The target is a phage-related protein from Xanthomonadaceae.

Target sequence: MSEILLFTVEEIFKLSGRPGPVLVPGILNKPSLPSIRIGTPIFIVTPSGDRIDTQIAGVEMINYGRMPLPDSPSAPIGLPSSLSKDQIPIGSKVYLTSTGGDRAGA

Starting antibody Fv, numbered sequentially along each chain: VH: QVQLQQSGPRLVRPSQTLSLTCAISGDSVTKRRVSWSWIRQSPSRGLEWLGRTLYQYGWKDDYAVSVKSRITVNPDTSRNQFTLQLNSVTPEDTALYYCARDGRIGGSSQETFDYWGQGTLVTVSS VL: QSALTQPASVSGSPGQSITISCTGTSSDVGGYGKFSWYQQHPDKAPKVLLYENSKRPSGVSSRFSGSKSGNTASLTISGLQAEDQADYHCSSESSTLAFVFGGGTKLTVL

Here is the predicted structure of the unmutated complex.
């Protein structure tokens, strides 16, 4: 079965006081995407094809201030402290980890 | 060419708020993939990053833990500038204050301070 | 409290090579991140000298080179010139901070 792509990494930040790097844009607020939270399993495929299995360690809130809300607001996600910015190039794709029974084949 | 021009008072009394402004030319305070920081320098602490604001689908702030309870970094899109407010200052806040852009040279994942303002020496004294 | 340790001063004569070290205090500083270096002349703002441990921005002389081994970064200046007399600052991230600076190194050219 197809894997659920959450987003493609456009930027990576180290924000102070967070466990690990923060990926942007993060998960868009769309009804077609599953609910996510801290602990949700994910995997990341780098542009070179490397796979990193991990989990969501944080969800960031964006301050839109006085600006209009975007059409598709996003929630940037934080990774665990075991991961660094250097491991996740821009262009990496972030997928929801499905349960073992959800995948066709194996 | 990106240039950062600082302004603000050089003398602030203890317990007051230190306020500095950094005007940006040749770039936008809403530029993606960069952020806008305040850094200070003193003989006892050297260079010390204080905090930043960044625009990525909206505004995000990021403050050093040592000043988090007292600092605010405010963007101003209409004037293309950003400000530092540091509350409840003491003589320990006496320093040379810089604004700086942190960017990604050559598309690097590393953020570096590639443009700096001219510096403002702020003295906190009665 | 800097988590990055630099020597307070170094000196050299014109034409010599010198190396400035920058060491993190544990695996949480400098172990995972990349180092950058800044040069600061008196009464001037710092400017980026190196990023990603060893890469030079456009306009930076090839006399400046850098390396990293473990949590220690090194800046080497070859063919030392009088204009190299300045303060040198390393920077990296830590586990809790987006940016950490070393204490700085004053280079004197004798």
């Amino acid at each position: 079965m197809s894997e659920i792509l959450l987003f493609t990494v456009e930027e990576i930040f180290k924000l102070s006081g967070r466990p690990g790097p923060v990926l942007v844009p993060g998960i868009l607020n769309k009804p077609s995407l599953p609910s996510i939270r801290i602990g949700t399993p994910i995997f990341i495929v780098t542009p070179s094809g490397d796979r990193i299995d991990t989990q969501i360690a944080g969800v960031e809130m964006i301050n839109y201030g006085r600006m209009p809300l975007p059409d598709s607001p996003s929630a940037p996600i934080g990774l665990p402290s075991s991961l660094s910015k250097d491991q996740i190039p821009i262009g990496s794709k972030v997928y929801l980890t499905s349960t073992g029974g959800d995948r066709a084949g194996a | 060419q990106v240039q950062l021009q600082q302004s603000g008072p050089r003398l602030v009394r203890p317990s007051q708020t230190l306020s500095l402004t950094c005007a940006i030319s040749g770039d936008s305070v809403t530029k993606r993939r960069v952020s806008w920081s305040w850094i200070r320098q003193s003989p006892s602490r050297g260079l010390e990053w204080l905090g930043r604001t960044l625009y990525q689908y909206g505004w995000k702030d990021d403050y050093a833990v040592s000043v988090k309870s007292r600092i605010t970094v405010n963007p101003d899109t209409s004037r293309n500038q950003f400000t530092l407010q540091l509350n409840s200052v003491t003589p320990e806040d006496t320093a040379l204050y810089y604004c700086a852009r942190d960017g990604r040279i050559g598309g690097s994942s590393q953020e570096t301070f590639d443009y700096w303002g001219q510096g403002t020496l702020v003295t906190v004294s009665s | 409290q800097s988590a990055l340790t630099q020597p307070a001063s170094v000196s050299g004569s014109p034409g010599q090579s010198i190396t400035i070290s920058c060491t993190g205090t544990s695996s949480d500083v400098g172990g995972y991140g990349k180092f950058s270096w800044y040069q600061q002349h008196p009464d001037k703002a710092p400017k980026v000298l190196l990023y990603e441990n060893s890469k030079r921005p456009s306009g930076v002389s090839s006399r400046f080179s850098g390396s990293k081994s473990g949590n220690t970064a090194s800046l080497t200046i070859s063919g030392l010139q009088a204009e190299d007399q300045a303060d040198y600052h390393c920077s990296s991230e830590s586990s809790t901070l987006a940016f950490v600076f070393g204490g700085g190194t004053k280079l004197t050219v004798l």

None of these binders was made or assayed, so all structures and binding effects are predictions.

## Round 1: heavy Asp102

Heavy Asp102, in CDR-H3, has no stable contact with the target. What happens with threonine in place of Asp102?

Result: Predicted binding is essentially unchanged, and the starting design remains the incumbent. Threonine makes no lasting contact either, which probably explains why the lost charge matters so little.

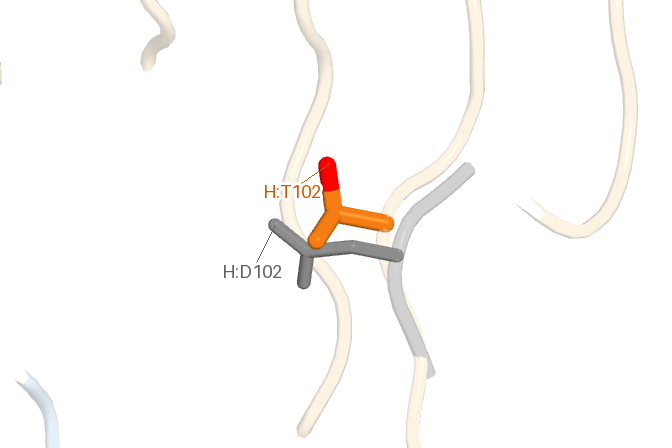
Threonine (orange) in place of heavy Asp102 (gray), with no target residue (otherwise blue) near enough to draw. Throughout, dashed lines are the polar contacts of just the one model drawn; the text follows the consensus of the predictions, so the two can differ.

## Round 2: heavy Tyr57

In CDR-H2, heavy Tyr57 hydrogen-bonds to target Glu10 and rests against Val24 and Pro25. How does phenylalanine in place of Tyr57 fare?

Result: The predicted effect is neutral, so the incumbent stays. Phenylalanine lacks the hydroxyl for the hydrogen bond, but its ring lies against the same target residues. Nonpolar contact seems to count for more here than that bond.

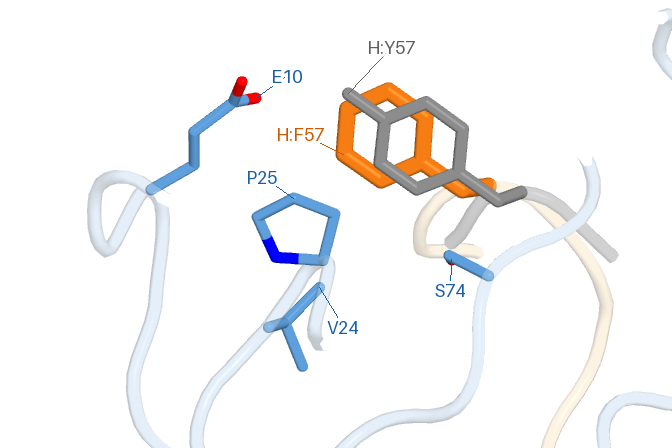
Phenylalanine in place of heavy Tyr57, with target Glu10, Val24, Pro25 and Ser74.

## Round 3: heavy Arg104

Heavy Arg104, in CDR-H3, lies against target Glu11, forms a salt bridge with it and hydrogen-bonds to the backbone of target Ile12. What comes of phenylalanine in place of Arg104?

Result: The variant is a far poorer predicted binder and is set aside. No reliable bound arrangement emerges, so its contacts are unknown. The likely cause is that phenylalanine has neither arginine's charge nor its hydrogen-bond donors.

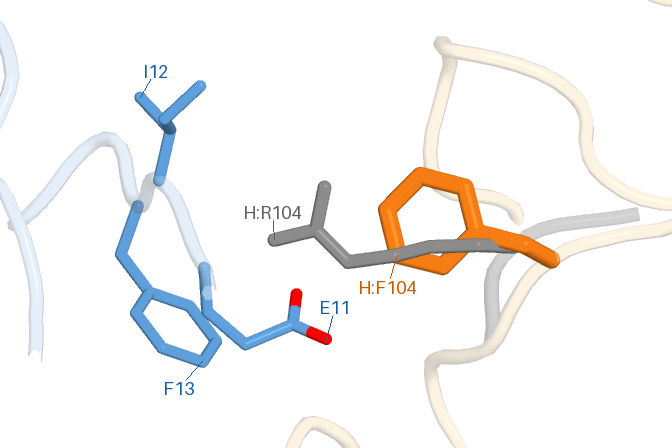
Phenylalanine in place of heavy Arg104, overlaid on the earlier pose, with target Glu11, Ile12 and Phe13.

## Round 4: heavy Glu111

Also in CDR-H3, heavy Glu111 leans on target Phe13. What does threonine in place of Glu111 do?

Result: The modelled interaction gets weaker, and glutamate is kept. The variant cannot be placed on the target with confidence. Threonine's shorter reach or its lack of charge could be responsible.

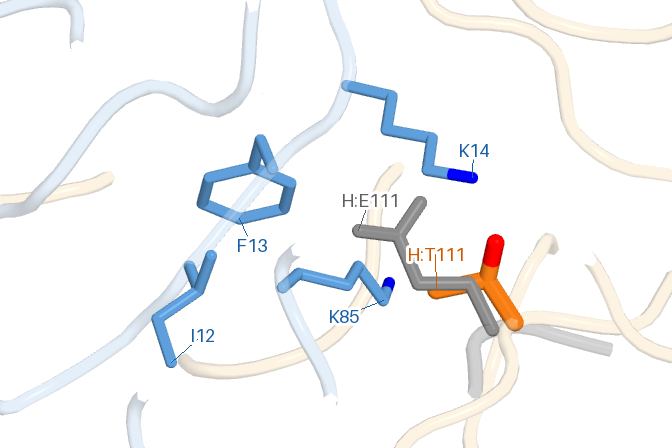
Threonine in place of heavy Glu111, with target Ile12, Phe13, Lys14 and Lys85.

## Round 5: heavy Leu54

Heavy Leu54, in CDR-H2, also touches target Phe13. What is the effect of isoleucine in place of Leu54?

Result: This substitution is predicted to boost binding, and the variant becomes the incumbent. Isoleucine still meets Phe13, and its branching nearer the backbone may fit the ring better. Elsewhere, the contact between light Lys34 and target Asp86 becomes a salt bridge, so the gain may not be wholly local.

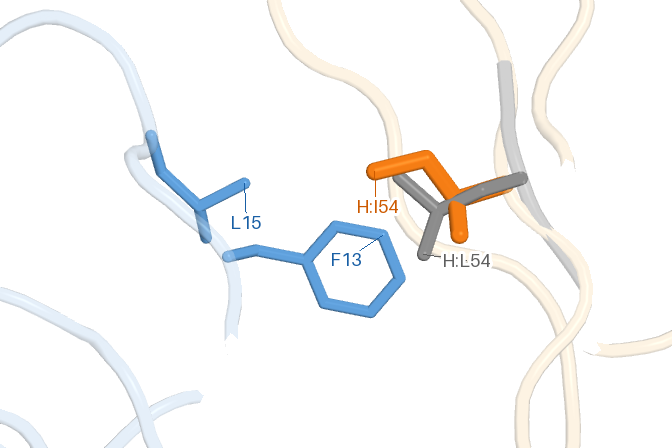
Isoleucine in place of heavy Leu54, with target Phe13 and Leu15.

## Round 6: heavy Lys60

Heavy Lys60, in CDR-H2, touches the target's Leu15 and Glu60, makes a salt bridge with the latter and hydrogen-bonds to the Met61 backbone. It also sits near the like charge of target Arg18. How does arginine in place of Lys60 compare?

Result: The predicted effect is negative, and the incumbent stands. Arginine trades lysine's contacts for one with target Ile62, while heavy Gln56 loses target Phe13 and heavy Tyr57 loses target Val24. Although the charge is the same, the bulkier tip appears to unsettle the loop.

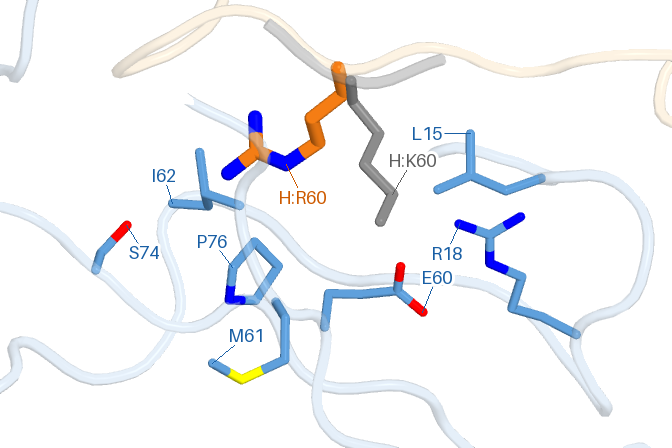
Arginine in place of heavy Lys60, with target Leu15, Arg18, Glu60, Met61 and Ile62.

## Round 7: heavy Ile54

The incumbent's heavy Ile54 sits against target Phe13. What follows from valine in place of Ile54?

Result: Valine gives a poorer predicted binder, so isoleucine stays. The contact with Phe13 persists, but valine, similarly branched and one carbon smaller, probably fills the space less well.

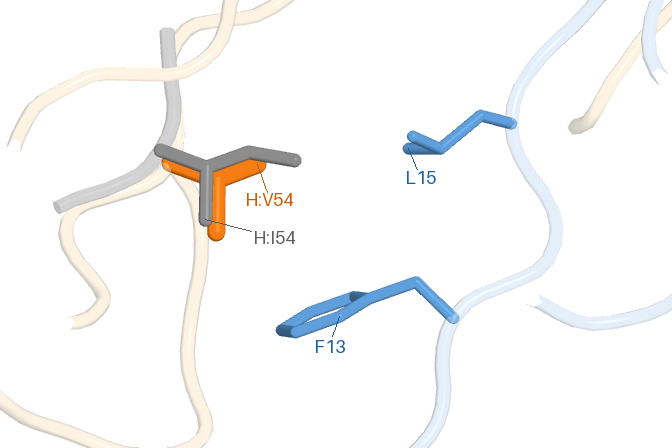
Valine in place of heavy Ile54, with target Phe13 and Leu15.

## Round 8: light Lys34

Light Lys34, in CDR-L1, forms a salt bridge with target Asp86. What happens with tyrosine in place of Lys34?

Result: The modelled interaction gets much weaker, and the substitution is dropped. The complex is too uncertain to show new contacts, but a neutral ring would presumably leave Asp86 without its charged partner.

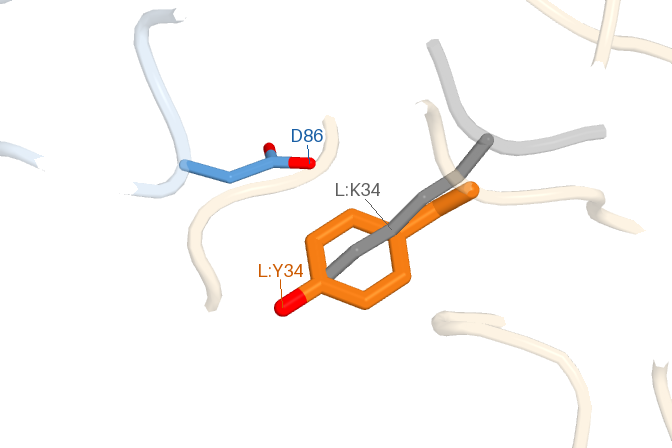
Tyrosine in place of light Lys34, with target Asp86.

## Round 9: light Glu93

In CDR-L3, light Glu93 rests against target Lys14 and makes a salt bridge with target Lys85. How does tyrosine in place of Glu93 fare?

Result: It is predicted to diminish binding sharply, so glutamate remains. No dependable bound position is found. An acid seems well suited to a site beside two lysines, and tyrosine removes the charge while adding bulk.

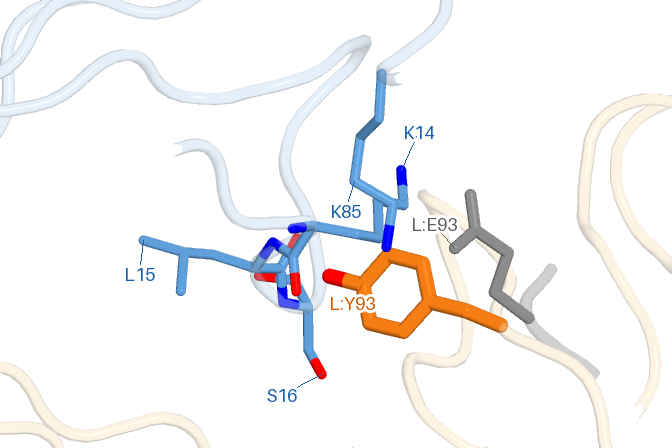
Tyrosine in place of light Glu93, overlaid on the earlier pose, with target Lys14, Leu15, Ser16 and Lys85.

## Round 10: heavy Tyr57

Heavy Tyr57 touches target Glu10, Val24 and Pro25, with a hydrogen bond to Glu10. What does glutamine in place of Tyr57 do?

Result: The variant is a poorer predicted binder and is not kept. Glutamine hydrogen-bonds to target Ser74 but gives up the ring's contacts. Since phenylalanine is tolerated, the loss of nonpolar surface is the likely cost.

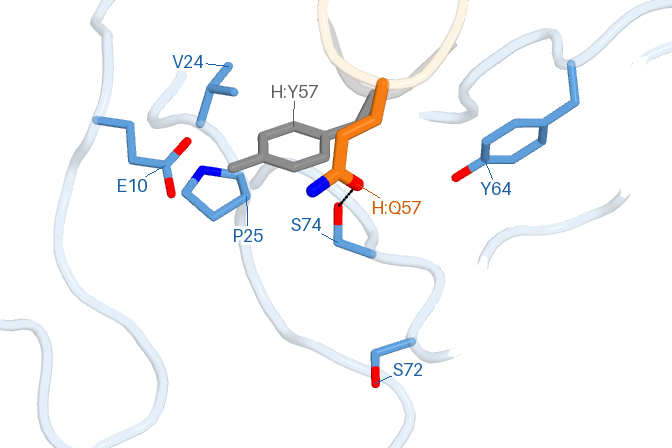
Glutamine in place of heavy Tyr57, with target Glu10, Val24, Pro25 and Ser74.

## Round 11: heavy Arg104

Heavy Arg104 still pairs with target Glu11 and hydrogen-bonds to the Ile12 backbone. What about tyrosine in place of Arg104?

Result: The predicted effect is strongly negative, leaving the incumbent as it is. How the variant would sit on the target is unresolved. Even with a hydroxyl, a ring apparently cannot replace arginine's charged group.

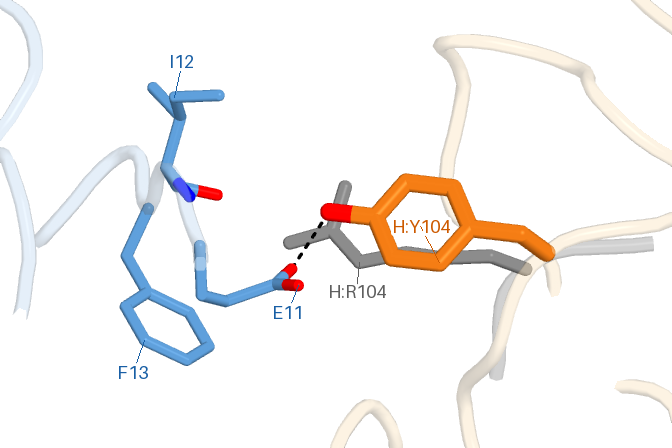
Tyrosine in place of heavy Arg104, with target Glu11, Ile12 and Phe13.

## Round 12: heavy Tyr57

Heavy Tyr57 retains its contacts with target Glu10, Val24 and Pro25. What comes of methionine in place of Tyr57?

Result: The modelled interaction gets stronger, and this variant takes over as incumbent. Methionine settles among target Phe13, Leu15, Val24, Glu60 and Pro76, a mostly hydrophobic patch that a flexible chain may reach more easily than a ring.

Its neighbours shift too. Heavy Gln56 now touches target Glu11, and heavy Lys60 leaves target Leu15. Heavy Trp59 exchanges its backbone hydrogen bond with target Asn63 for one with target Arg66, which it also leans on.

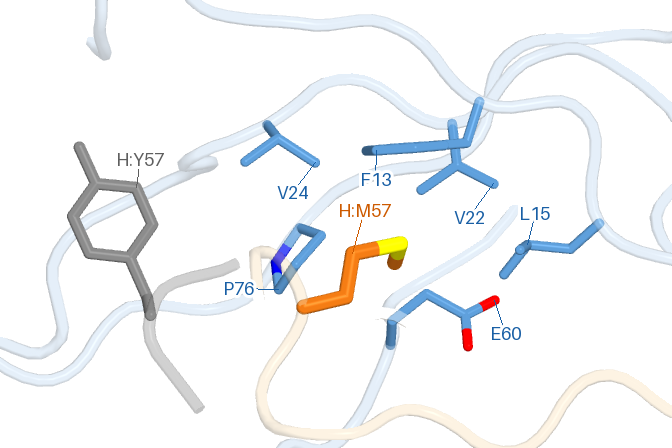
Methionine in place of heavy Tyr57, the earlier binder overlaid on the new pose, with target Phe13, Leu15, Val24, Glu60 and Pro76.

## Round 13: heavy Arg104

With heavy Met57 present, heavy Arg104 keeps its links to target Glu11 and Ile12. How does tyrosine in place of Arg104 fare in this setting?

Result: Again the variant is a much poorer predicted binder with no trustworthy placement, and arginine stays. The apparent need for a positive partner at Glu11 survives the change in CDR-H2.

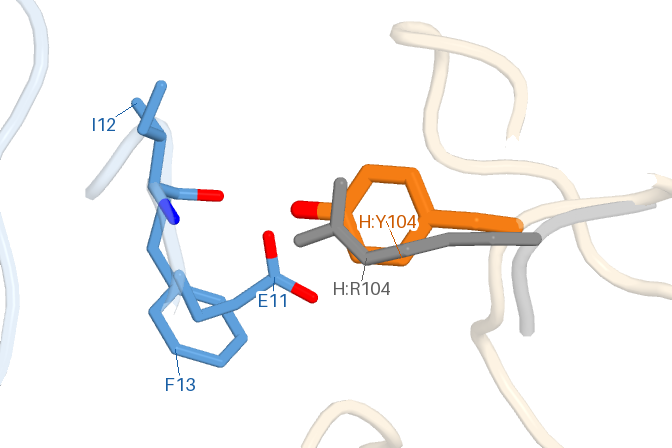
Tyrosine in place of heavy Arg104, overlaid on the earlier pose, with target Glu11, Ile12 and Phe13.

## Round 14: heavy Lys60 and light Gly33

Heavy Lys60 engages target Glu60 and the Met61 backbone while lying near target Arg18. Light Gly33, in CDR-L1, has no stable target contact. What happens with isoleucine in place of heavy Lys60 together with serine in place of light Gly33?

Result: The pair is predicted to boost binding, and both substitutions enter the incumbent. Heavy Ile60 only grazes target Leu15, Val24, Glu60, Ile62 and Pro76, and light Ser33 makes no lasting contact. Target Arg18 gains a salt bridge with heavy Asp62 and a hydrogen bond with the backbone of heavy Asp61, and heavy Trp59 regains its bond to target Asn63. Heavy Arg33 and Gln56 no longer rest on target Glu11, nor heavy Met57 on target Phe13.

Removing a positive charge may let Arg18 approach the loop, but neither substitution is tried alone, so neither can take the credit.

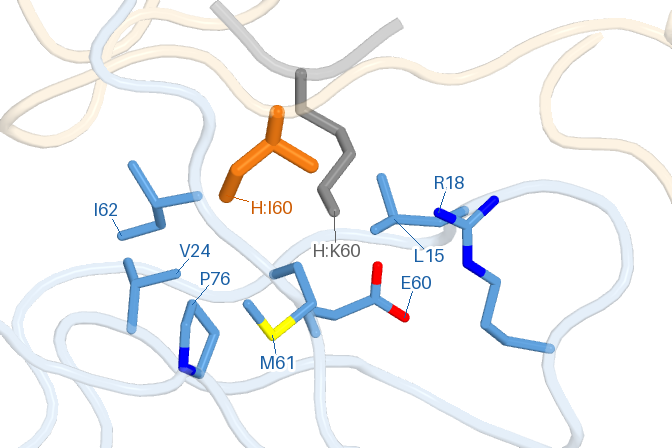
Isoleucine in place of heavy Lys60, with target Leu15, Arg18, Val24, Glu60, Met61, Ile62 and Pro76.

## The best design

The round 14 incumbent ranks highest, carrying heavy Ile54, Met57 and Ile60 and light Ser33. It is a far better predicted binder than the start, with an interface modelled at moderate confidence.

Final sequence: VH: QVQLQQSGPRLVRPSQTLSLTCAISGDSVTKRRVSWSWIRQSPSRGLEWLGRTIYQMGWIDDYAVSVKSRITVNPDTSRNQFTLQLNSVTPEDTALYYCARDGRIGGSSQETFDYWGQGTLVTVSS VL: QSALTQPASVSGSPGQSITISCTGTSSDVGGYSKFSWYQQHPDKAPKVLLYENSKRPSGVSSRFSGSKSGNTASLTISGLQAEDQADYHCSSESSTLAFVFGGGTKLTVL

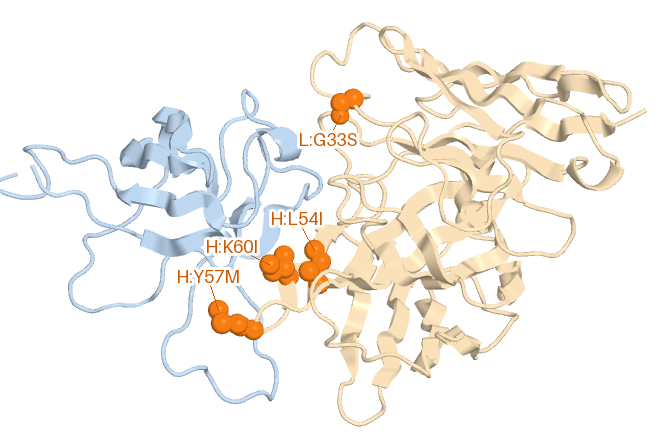
The final complex, with the target pale blue, the binder pale orange and the side chains that differ from the start as orange spheres.

## What does this target want from a binder?

Above all, the predictions favor matched charges: arginine at heavy 104 for target Glu11, lysine at light 34 for target Asp86, and glutamate at light 93 for target Lys85. Glutamate is also preferred to threonine at heavy 111, and it too pairs with Lys85 in the final model.

In CDR-H2 they favor nonpolar side chains of suitable shape: isoleucine at heavy 54 against target Phe13, and methionine at heavy 57. The methionine's exact seat is uncertain, since in the final model it touches only target Ser74. Isoleucine at heavy 60 is supported only alongside light Ser33, a combination in which heavy Asp62 pairs with target Arg18.

The predictions argue most strongly against aromatic rings at heavy 104, light 34 and light 93. They also disfavor the smaller valine at heavy 54, polar glutamine at heavy 57 and bulky arginine at heavy 60.